Researcher: The target is an AMP-binding enzyme from Streptomyces.

Target sequence: HIHTTTVTTREDTPGDKRLTAYIVTNPDTPNPSTQELRTHLQQQLPDYMVPATYVTLEQLPLTPNGKVDTKALPAPDTHRPDLANA

Starting antibody Fv: VH: EVKLVESGGGLVKPGGSLKLSCAASGFTLRDYAMSWIRQTPEKRLEWVATIGDYNGKTYYPDSVKGRFTISKDNARNTLYLQMSSLRSGDTALYYCTRLEFYDPEETVWGQGTTVTVSS VL: DVLMTQTPLSLPVSLGDQASISCRSSQSFKIFDFLTIFEWYLQKPGQSPKLLIYKVSNRLSGVPDRFSGSGSGTDFTLKISRVEAEDLGVYYCFQLVKTTWTFGSGTKLEIK

Co-folded model of the target and the binder:
């Protein structure tokens, strides 16, 4: 289902820090809903480690050294269809 | 500059109490989960307590649960560890930490404050 | 509770040697069935522990490429391809399992 992921803190609105999970799925795999992901993590992790928002990407942006380039990660989309259709 | 400075350590008898402080600068304490980690004289590292960012939920290992309380004073930007019913096994150097597991470049440790429990 | 056992407890080396440190956890844990929060720290005398490797195999900025981490499940390894004097100290593995953070027992890397 999920091929890889990274989580980072974002402050897209001043004073509003949030953990955002960036998820890469296989091309043939349906994307999991935000609610499914959050519920799963809430059962396993302490509250301070559960991401508030979830973004699906085709691939993680990488630095030349092969590390995730957190500065290249896109901002969450507030009109995501899986949030609106839940 | 992000900085954590611990204080309040000292010598205390078994059964006694002690309150540790950690002054945070360079960031707003309320916005981060904060932890205490201790190092015993045998050089073992042990997680002691974590307090979450906004909701203030606390987490402890069984070894200190019921005896230690982690708390924040957001107005003073200070983290606390209230220790009671102290035992000789609680003797350690206590570090204040901001551990960042998803963003490890942002992890910060203090220099520690020593607690000695001895009769 | 989670136990993490490091071997060896002491590792004497000559400068330039390869060093290998093992960490075994009594439990495995993955976030999203993928992500393991497993780290390696180095502590030099008189200093706080310093993070070297995060998420099993990722080097922190400024950590030389002679350090490499690997492993999965319950078995993890840190390798140093050519030990330098600045690498000496005590190495700790560190893992999250659910709400519990656990350090390994420590491995002292020292000169023969």
């Amino acid at each position: 289902h999920i091929h890889t992921t990274t989580v980072t803190t974002r402050e897209d609105t001043p004073g509003d820090k949030r953990l955002t999970a960036y998820i890469v799925t296989n091309p043939d795999t349906p994307n999991p809903s935000t609610q499914e992901l959050r519920t799963h993590l809430q059962q396993q992790l302490p509250d301070y480690m559960v991401p508030a928002t979830y973004v699906t990407l085709e691939q993680l942006p990488l630095t030349p050294n092969g590390k995730v380039d957190t500065k290249a990660l896109p901002a969450p989309d507030t009109h995501r269809p899986d949030l609106a259709n839940a | 500059e992000v900085k954590l400075v611990e204080s309040g350590g000292g010598l205390v008898k078994p059964g006694g109490s002690l309150k540790l402080s950690c002054a945070a600068s360079g960031f707003t304490l309320r916005d981060y989960a904060m932890s205490w980690i201790r190092q015993t004289p045998e050089k073992r590292l042990e997680w002691v307590a974590t307090i979450g960012d906004y909701n203030g939920k606390t987490y402890y290992p069984d070894s200190v649960k019921g005896r230690f309380t982690i708390s924040k004073d957001n107005a003073r930007n200070t983290l606390y560890l209230q220790m009671s019913s102290l035992r000789s096994g609680d003797t350690a150097l206590y570090y204040c930490t901001r551990l960042e597991f998803y963003d490890p470049e942002e992890t910060v440790w203090g220099q520690g404050t020593t607690v000695t429990v001895s009769s | 509770d989670v136990l993490m056992t490091q071997t060896p407890l002491s590792l004497p080396v000559s400068l330039g040697d390869q060093a290998s440190i093992s960490c075994r956890s009594s439990q495995s844990f993955k976030i999203f069935d993928f992500l393991t929060i497993f780290e390696w720290y180095l502590q030099k005398p008189g200093q706080s522990p310093k993070l070297l490797i995060y998420k099993v195999s990722n080097r922190l900025s400024g950590v030389p490429d002679r350090f490499s981490g690997s492993g999965s499940g319950t078995d993890f390894t840190l390798k140093i391809s050519r030990v330098e004097a600045e690498d000496l100290g005590v190495y700790y593995c560190f893992q999250l399992v659910k709400t519990t953070w656990t350090f390994g027992s420590g491995t002292k890397l020292e000169i023969k």

Modeller: All structures and binding effects discussed here are computed, and only experiments could confirm them.

Researcher: Take H: and L: as the heavy and light chains, each numbered sequentially, and unprefixed residues as the target's. What does H:Asn55Asp/L:Leu60Tyr do in the first round?

Modeller: Predicted affinity is about the same, so the starting design remains the parent. In CDR-H2, H:Asn55 hydrogen-bonds to Asp47, whereas aspartate puts two negative charges together. A new salt bridge from H:Lys57 to Asp47 may offset that repulsion. Neither residue at L:60 makes steady target contact.

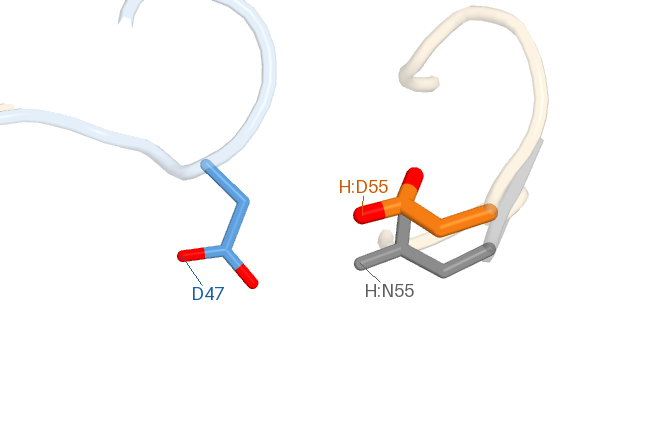
H:Asn55Asp beside Asp47, with the old side chain gray, the new one orange and the target blue. These views use one predicted model apiece and draw its polar contacts as dashes; the text counts only contacts that most of the models share.

Researcher: What about H:Lys57Asn/H:Tyr102Met/L:Leu96Arg?

Modeller: Predicted affinity is far lower. The variant cannot be placed reliably, so only the parent's contacts offer clues. H:Tyr102 in CDR-H3 lies against Val7, Leu19 and Met49 and hydrogen-bonds to the Met49 backbone, while L:Leu96 also meets Met49. Removing the ring and adding charge probably disrupts this hydrophobic patch. H:Lys57 only grazes Asp47.

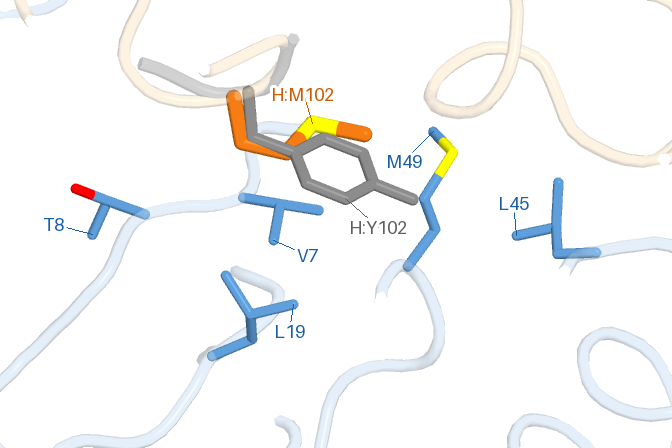
H:Tyr102Met laid onto the parent's pose, with Val7, Thr8, Leu19, Leu45 and Met49.

Researcher: And L:Ile31Val/L:Arg59Gly?

Modeller: Predicted affinity hardly moves, and the parent stays. In CDR-L1, valine still reaches Leu45, suggesting that isoleucine's extra carbon is dispensable. L:59 in CDR-L2 only brushes Lys67 with either residue.

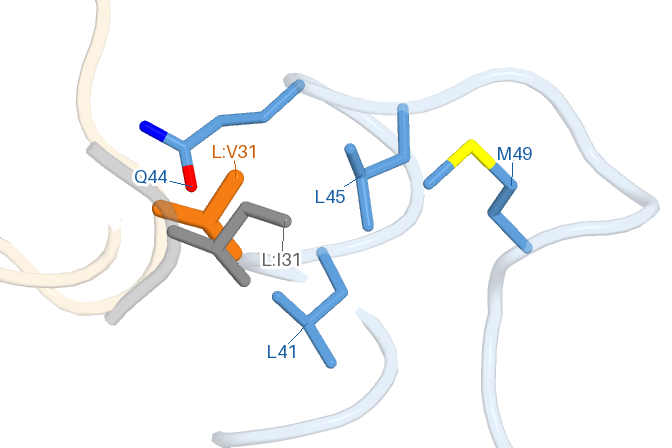
L:Ile31Val with Leu41, Gln44, Leu45 and Met49.

Researcher: How does L:Lys30Met/L:Arg59Tyr compare?

Modeller: It is roughly level in predicted affinity and is not kept. Lysine and methionine at L:30 both skim Gln44, and L:Tyr59 loses the faint contact with Lys67. These peripheral positive charges seem to contribute little.

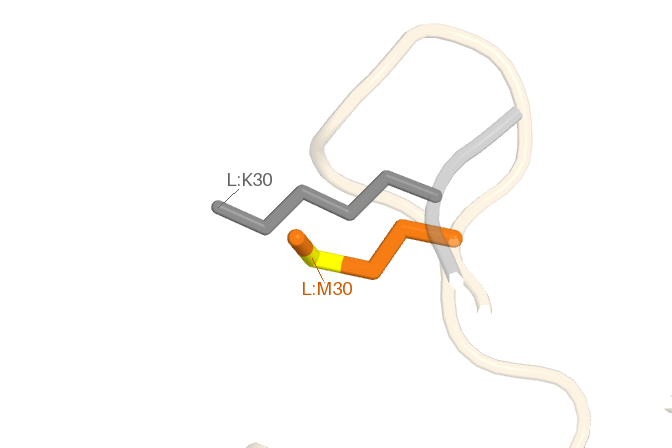
L:Lys30Met, with no target residue near enough to draw.

Researcher: What happens with H:Thr50Ile/L:Tyr54Leu/L:Leu60Ile?

Modeller: Predicted affinity is lower. Isoleucine at H:50 sits against Tyr48 as threonine does, and H:Phe101 gains contact with that ring. Framework position L:54 and CDR-L2 position L:60 have no steady target contact before or after, so the contacts do not explain the decline.

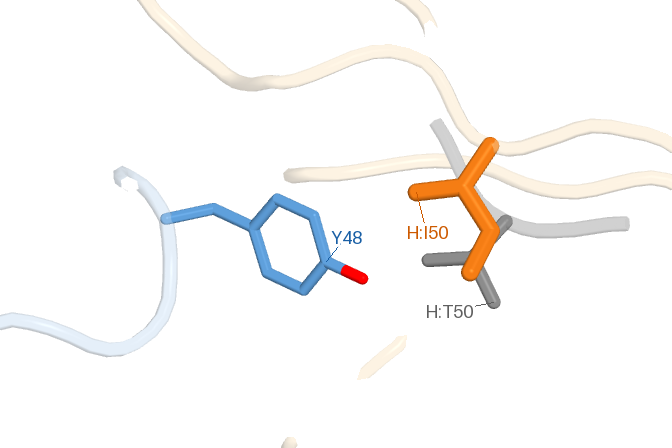
H:Thr50Ile beside Tyr48.

Researcher: And H:Tyr102Lys/L:Phe34Gln?

Modeller: This pair lowers predicted affinity, and the pose shifts. H:Lys102 keeps Leu19 but gives up the tyrosine's contacts with Val7 and Met49, including the backbone hydrogen bond. L:34 moves from Ile2 to Thr6 and Val7, hydrogen-bonding to Thr6. Some packing appears elsewhere, but H:Tyr32 loses Lys17, H:Tyr59 loses Tyr48 and L:Phe32 loses Leu37. The new contacts apparently fail to compensate.

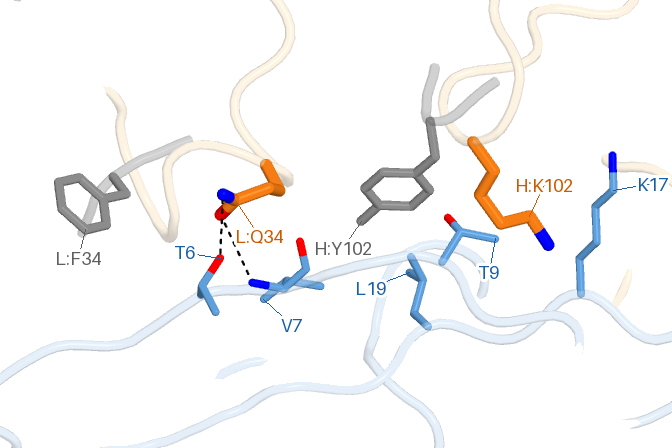
H:Tyr102Lys/L:Phe34Gln with Thr6, Val7, Thr9, Lys17 and Leu19, the parent laid onto the new pose.

Researcher: What does H:Phe101Tyr/L:Phe34Leu do?

Modeller: Predicted affinity is higher, and this becomes the parent. H:Tyr101 retains phenylalanine's contact with Met49, adds Leu19 and Tyr48, and hydrogen-bonds to the Tyr48 backbone. L:Leu34 lies along Ile2, His3, Thr4 and Thr5, where phenylalanine meets only Ile2. H:Leu99 also gains Tyr48, and L:Phe32 gains Ile23, though L:Trp101 leaves Met49. The added hydroxyl may anchor CDR-H3 while leucine fits the target strand, but their contributions cannot be separated.

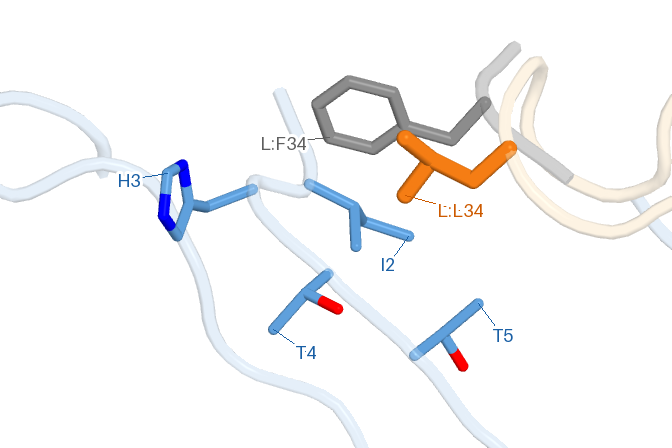
L:Phe34Leu with Ile2, His3, Thr4 and Thr5.

Researcher: How about H:Asp103Asn/L:Asp33Gly/L:Lys98Arg?

Modeller: Together they give higher predicted affinity, and all are carried into the new parent. H:Asp103 touches and hydrogen-bonds to Thr8; asparagine, whose amide can donate a hydrogen bond, engages the Val7 backbone instead. L:33 makes no steady contact either way, and L:Arg98 brushes Gln44 through Pro46 as lysine does, adding Gln43. The backbone bond is a plausible cause, but reduced negative charge or glycine's flexibility could also matter.

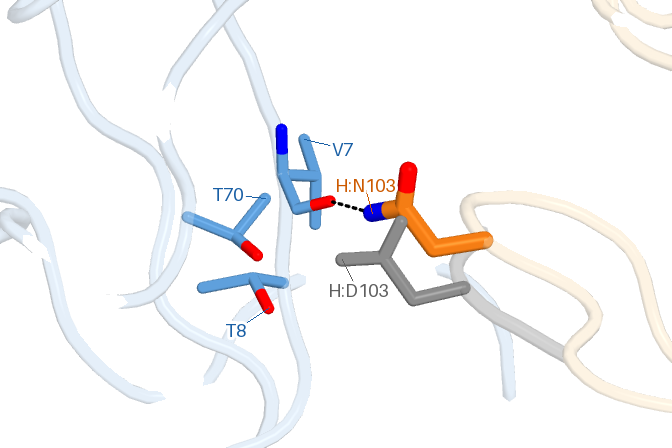
H:Asp103Asn with Val7, Thr8 and Thr70.

Researcher: What comes of H:Ala33Thr/H:Tyr54Gly/H:Tyr59Phe?

Modeller: Much lower predicted affinity. H:Phe59 still covers Pro46 and Tyr48 but lacks the hydroxyl that bonds to the Asp47 backbone. H:Thr33 puts more bulk against Tyr48, and H:Gly54 drops light contacts with Gly15 and Lys17. The hydrogen bonds from H:Asn55 to Asp47 and H:Tyr101 to the Tyr48 backbone also disappear, suggesting a disturbed polar network.

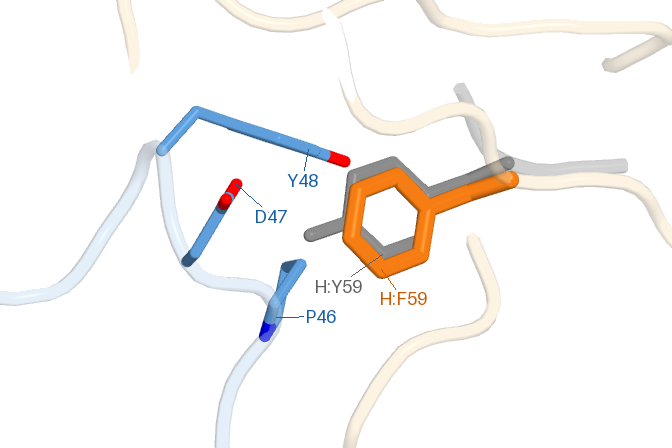
H:Tyr59Phe with Pro46, Asp47 and Tyr48.

Researcher: And H:Tyr32His/H:Asn103Asp/L:Leu35Lys?

Modeller: Predicted affinity falls far below the parent's. Histidine in CDR-H1 loses tyrosine's hydrogen bond to Lys17, the restored H:Asp103 loses the Val7 backbone bond, and L:Lys35 gives up leucine's packing against Thr5. H:Leu99 and H:Tyr101 also lose interactions with Tyr48. With losses at every substituted site, this reversal does not isolate the value of H:Asn103.

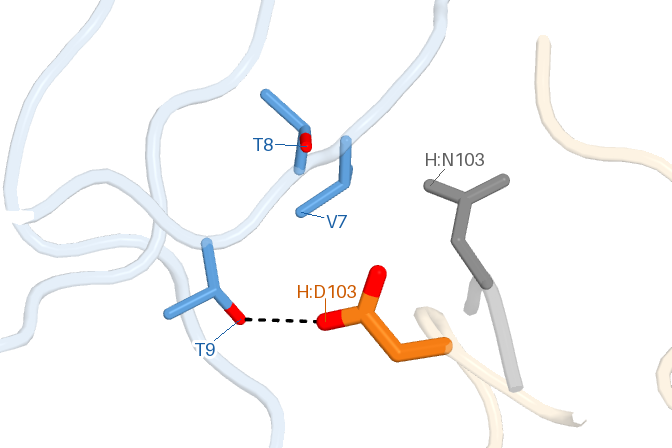
H:Asn103Asp with Val7, Thr8 and Thr9.

Researcher: How does H:Lys57Arg/H:Leu99Lys/L:Phe29Ser fare?

Modeller: Its predicted affinity is far lower. H:Arg57 turns a glancing contact with Asp47 into a salt bridge, but H:Lys99 abandons Tyr48, and L:Ser29 loses the ring's contacts with Gln44 and Leu45. H:Tyr101 bonds to the Tyr48 side chain in place of its backbone, and H:Asn103 loses its Val7 bond. The salt bridge seems a poor exchange for these losses.

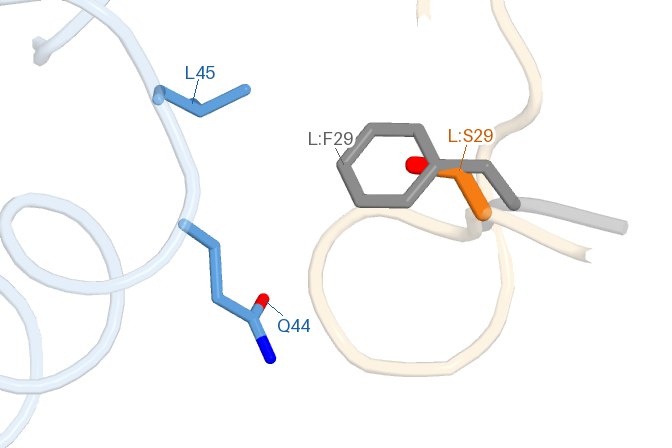
L:Phe29Ser with Gln44 and Leu45.

Researcher: What about H:Tyr32Arg/H:Ala33Ser/L:Leu96Pro?

Modeller: That round sharply lowers predicted affinity. H:Arg32 replaces a hydrogen bond to Lys17 with a nearby positive charge, which is probably repulsive. In CDR-L3, proline loses leucine's contact with Met49 and may reshape the loop. H:Ser33 still meets Tyr48, but H:Leu99 and H:Tyr101 come away from it.

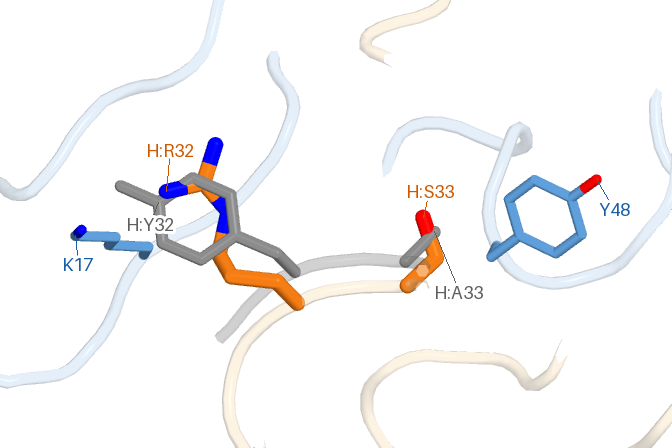
H:Ala33Ser/H:Tyr32Arg with Lys17 and Tyr48.

Researcher: And H:Asn55Val/L:Leu34Phe?

Modeller: Predicted affinity is lower. Valine's side chain cannot hydrogen-bond and merely skims Asp47. The restored L:Phe34 keeps His3, Thr4 and Thr5 but misses Ile2, so the ring can also lie along this strand, perhaps less snugly than leucine. Either loss could be responsible.

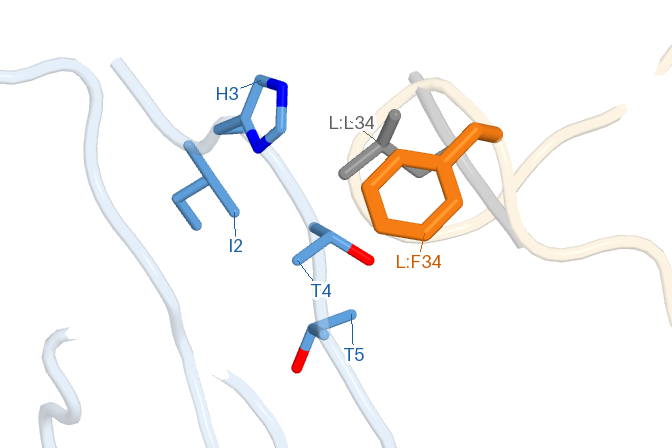
L:Leu34Phe with Ile2, His3, Thr4 and Thr5.

Researcher: What does H:Leu99His/L:Phe32Trp/L:Ile37Thr give?

Modeller: Far lower predicted affinity. L:Trp32 keeps phenylalanine's contacts with Ile2, Thr5, Ile23, Leu37, His40 and Leu41, and extends to the target's Ala21 and Tyr54. However, H:His99 loses Tyr48 and L:Thr37 loses Met49. The hydrogen bonds from H:Tyr101 and L:Trp101 to Tyr48 vanish, and H:Asn103 switches from Val7 to Thr9. The more polar residues may weaken the hydrophobic centre, or the larger ring may displace it.

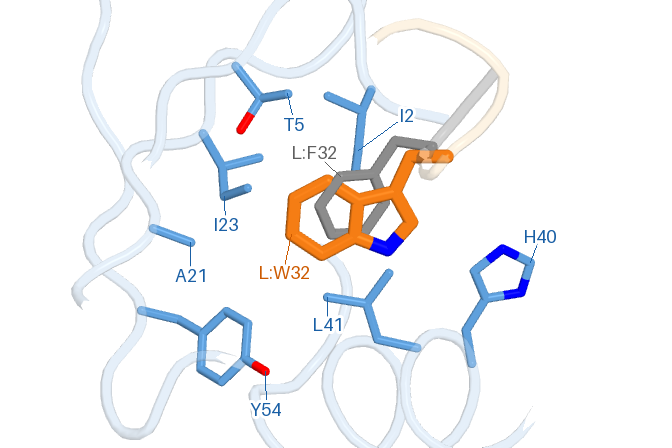
L:Phe32Trp with the target's Ile2, Thr5, Ala21, Ile23, His40, Leu41 and Tyr54.

Researcher: How about H:Lys57Arg/H:Tyr59Arg/L:Leu96Ile?

Modeller: Here predicted affinity is much lower. H:Arg57 again forms a salt bridge with Asp47, and L:Ile96 preserves contact with Met49. H:Arg59 keeps only Pro46, losing tyrosine's Tyr48 packing and Asp47 backbone bond. The backbone bonds of H:Tyr101 and H:Asn103 go too. Matching Asp47's charge apparently cannot replace that close fit.

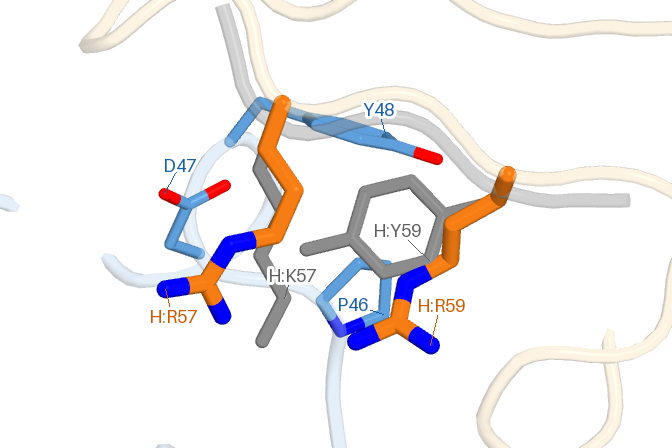
H:Tyr59Arg/H:Lys57Arg with Pro46, Asp47 and Tyr48.

Researcher: And H:Tyr54Asp/L:Leu96Arg?

Modeller: The pair leaves predicted affinity far lower. H:Asp54 loses tyrosine's faint contacts with Gly15 and Lys17. L:Arg96 stays against Met49 and adds a hydrogen bond to Tyr48, but H:Leu99 leaves Tyr48, H:Tyr101 loses its backbone bond and L:Ile37 leaves Met49. A long, charged side chain may unsettle these neighbours, consistent with the earlier round containing it.

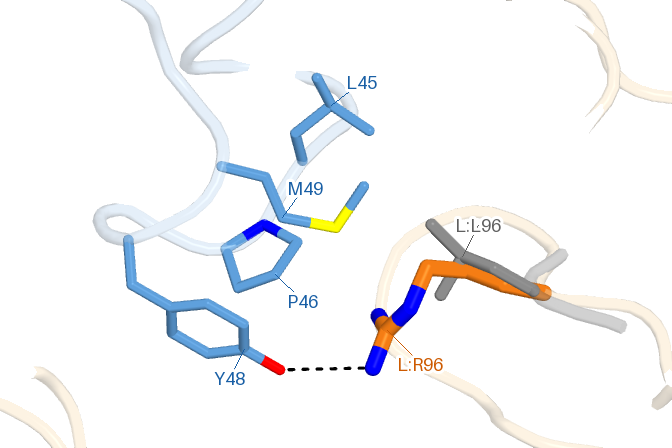
L:Leu96Arg with Leu45, Pro46, Tyr48 and Met49.

Researcher: What happens with H:Tyr54Asn/L:Phe32Ser/L:Asn58Gln?

Modeller: Predicted affinity drops steeply. L:Ser32 touches and hydrogen-bonds to His40 but loses the rest of phenylalanine's contacts, including Ile2, Ile23, Leu37 and Leu41. Vacating that hydrophobic pocket is a likely cost. H:Asn54 also loses the light contacts with Gly15 and Lys17, while L:Gln58 just reaches Lys67. Elsewhere, the hydrogen bonds from H:Asn55 to Asp47 and H:Asn103 to Val7 disappear.

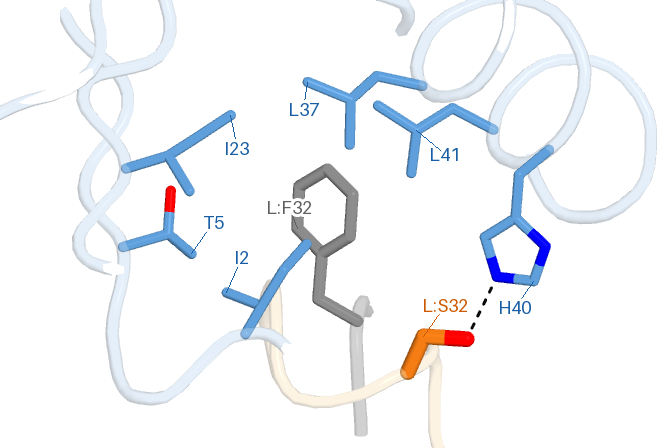
L:Phe32Ser with Ile2, Thr5, Ile23, Leu37, His40 and Leu41.

Researcher: And H:Asp31Asn/H:Tyr59Trp?

Modeller: Predicted affinity is far lower than the parent's. H:Asn31 removes a negative charge beside Lys17 and loosens that contact. H:Trp59 still covers Pro46 and Tyr48 but makes no Asp47 backbone bond. H:Leu99 leaves Tyr48, H:Tyr101 loses its backbone bond, and H:Asn103 trades Val7 for Thr8 and Thr9. Every replacement of H:Tyr59 loses its backbone bond, suggesting that the hydroxyl matters, though none is tested alone.

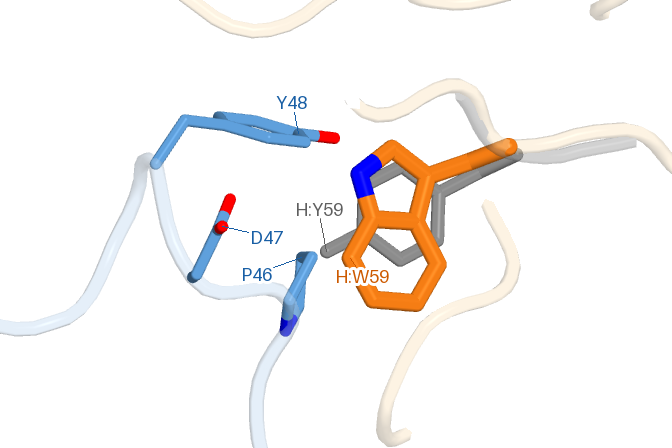
H:Tyr59Trp with Pro46, Asp47 and Tyr48.

Researcher: Which design is best overall?

Modeller: The one carrying H:Phe101Tyr/H:Asp103Asn/L:Asp33Gly/L:Phe34Leu/L:Lys98Arg. Its predicted affinity is far higher than the starting design's, and its interface is modelled with moderate confidence.

Final sequence: VH: EVKLVESGGGLVKPGGSLKLSCAASGFTLRDYAMSWIRQTPEKRLEWVATIGDYNGKTYYPDSVKGRFTISKDNARNTLYLQMSSLRSGDTALYYCTRLEYYNPEETVWGQGTTVTVSS VL: DVLMTQTPLSLPVSLGDQASISCRSSQSFKIFGLLTIFEWYLQKPGQSPKLLIYKVSNRLSGVPDRFSGSGSGTDFTLKISRVEAEDLGVYYCFQLVRTTWTFGSGTKLEIK

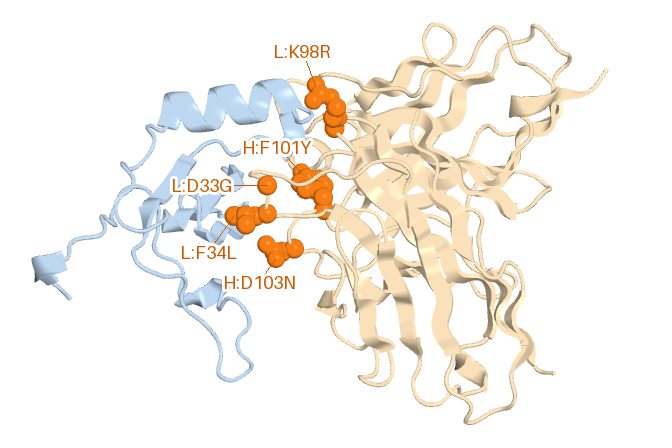
The final complex, target pale blue and binder pale orange, with side chains that differ from the start as orange spheres.

Researcher: What does this target want from a binder?

Modeller: The predictions favor hydrophobic packing secured by hydrogen bonds to the target's backbone, though each position's role is inferred from combined substitutions. Around Pro46 through Met49, they favor tyrosines at H:59, H:101 and H:102, each supplying both a ring and a backbone bond. Aliphatic H:Leu99, L:Ile37 and L:Leu96, with small residues at H:33 and H:50, complete the packing around Tyr48 and Met49.

In CDR-L1, they favor L:Phe32 in the pocket between helix and strands, L:Phe29 against Gln44 and Leu45, and leucines at L:34 and L:35 along the target's N-terminal stretch. Neutral hydrogen-bonding partners suit the polar sites: H:Asn103 for the Val7 backbone, H:Tyr32 for Lys17, H:Asn55 for Asp47 and L:Trp101 for Tyr48.

They disfavor charged or polar replacements in the hydrophobic patches, positive charge beside Lys17, and giving up packing or backbone bonds in exchange for a salt bridge to Asp47.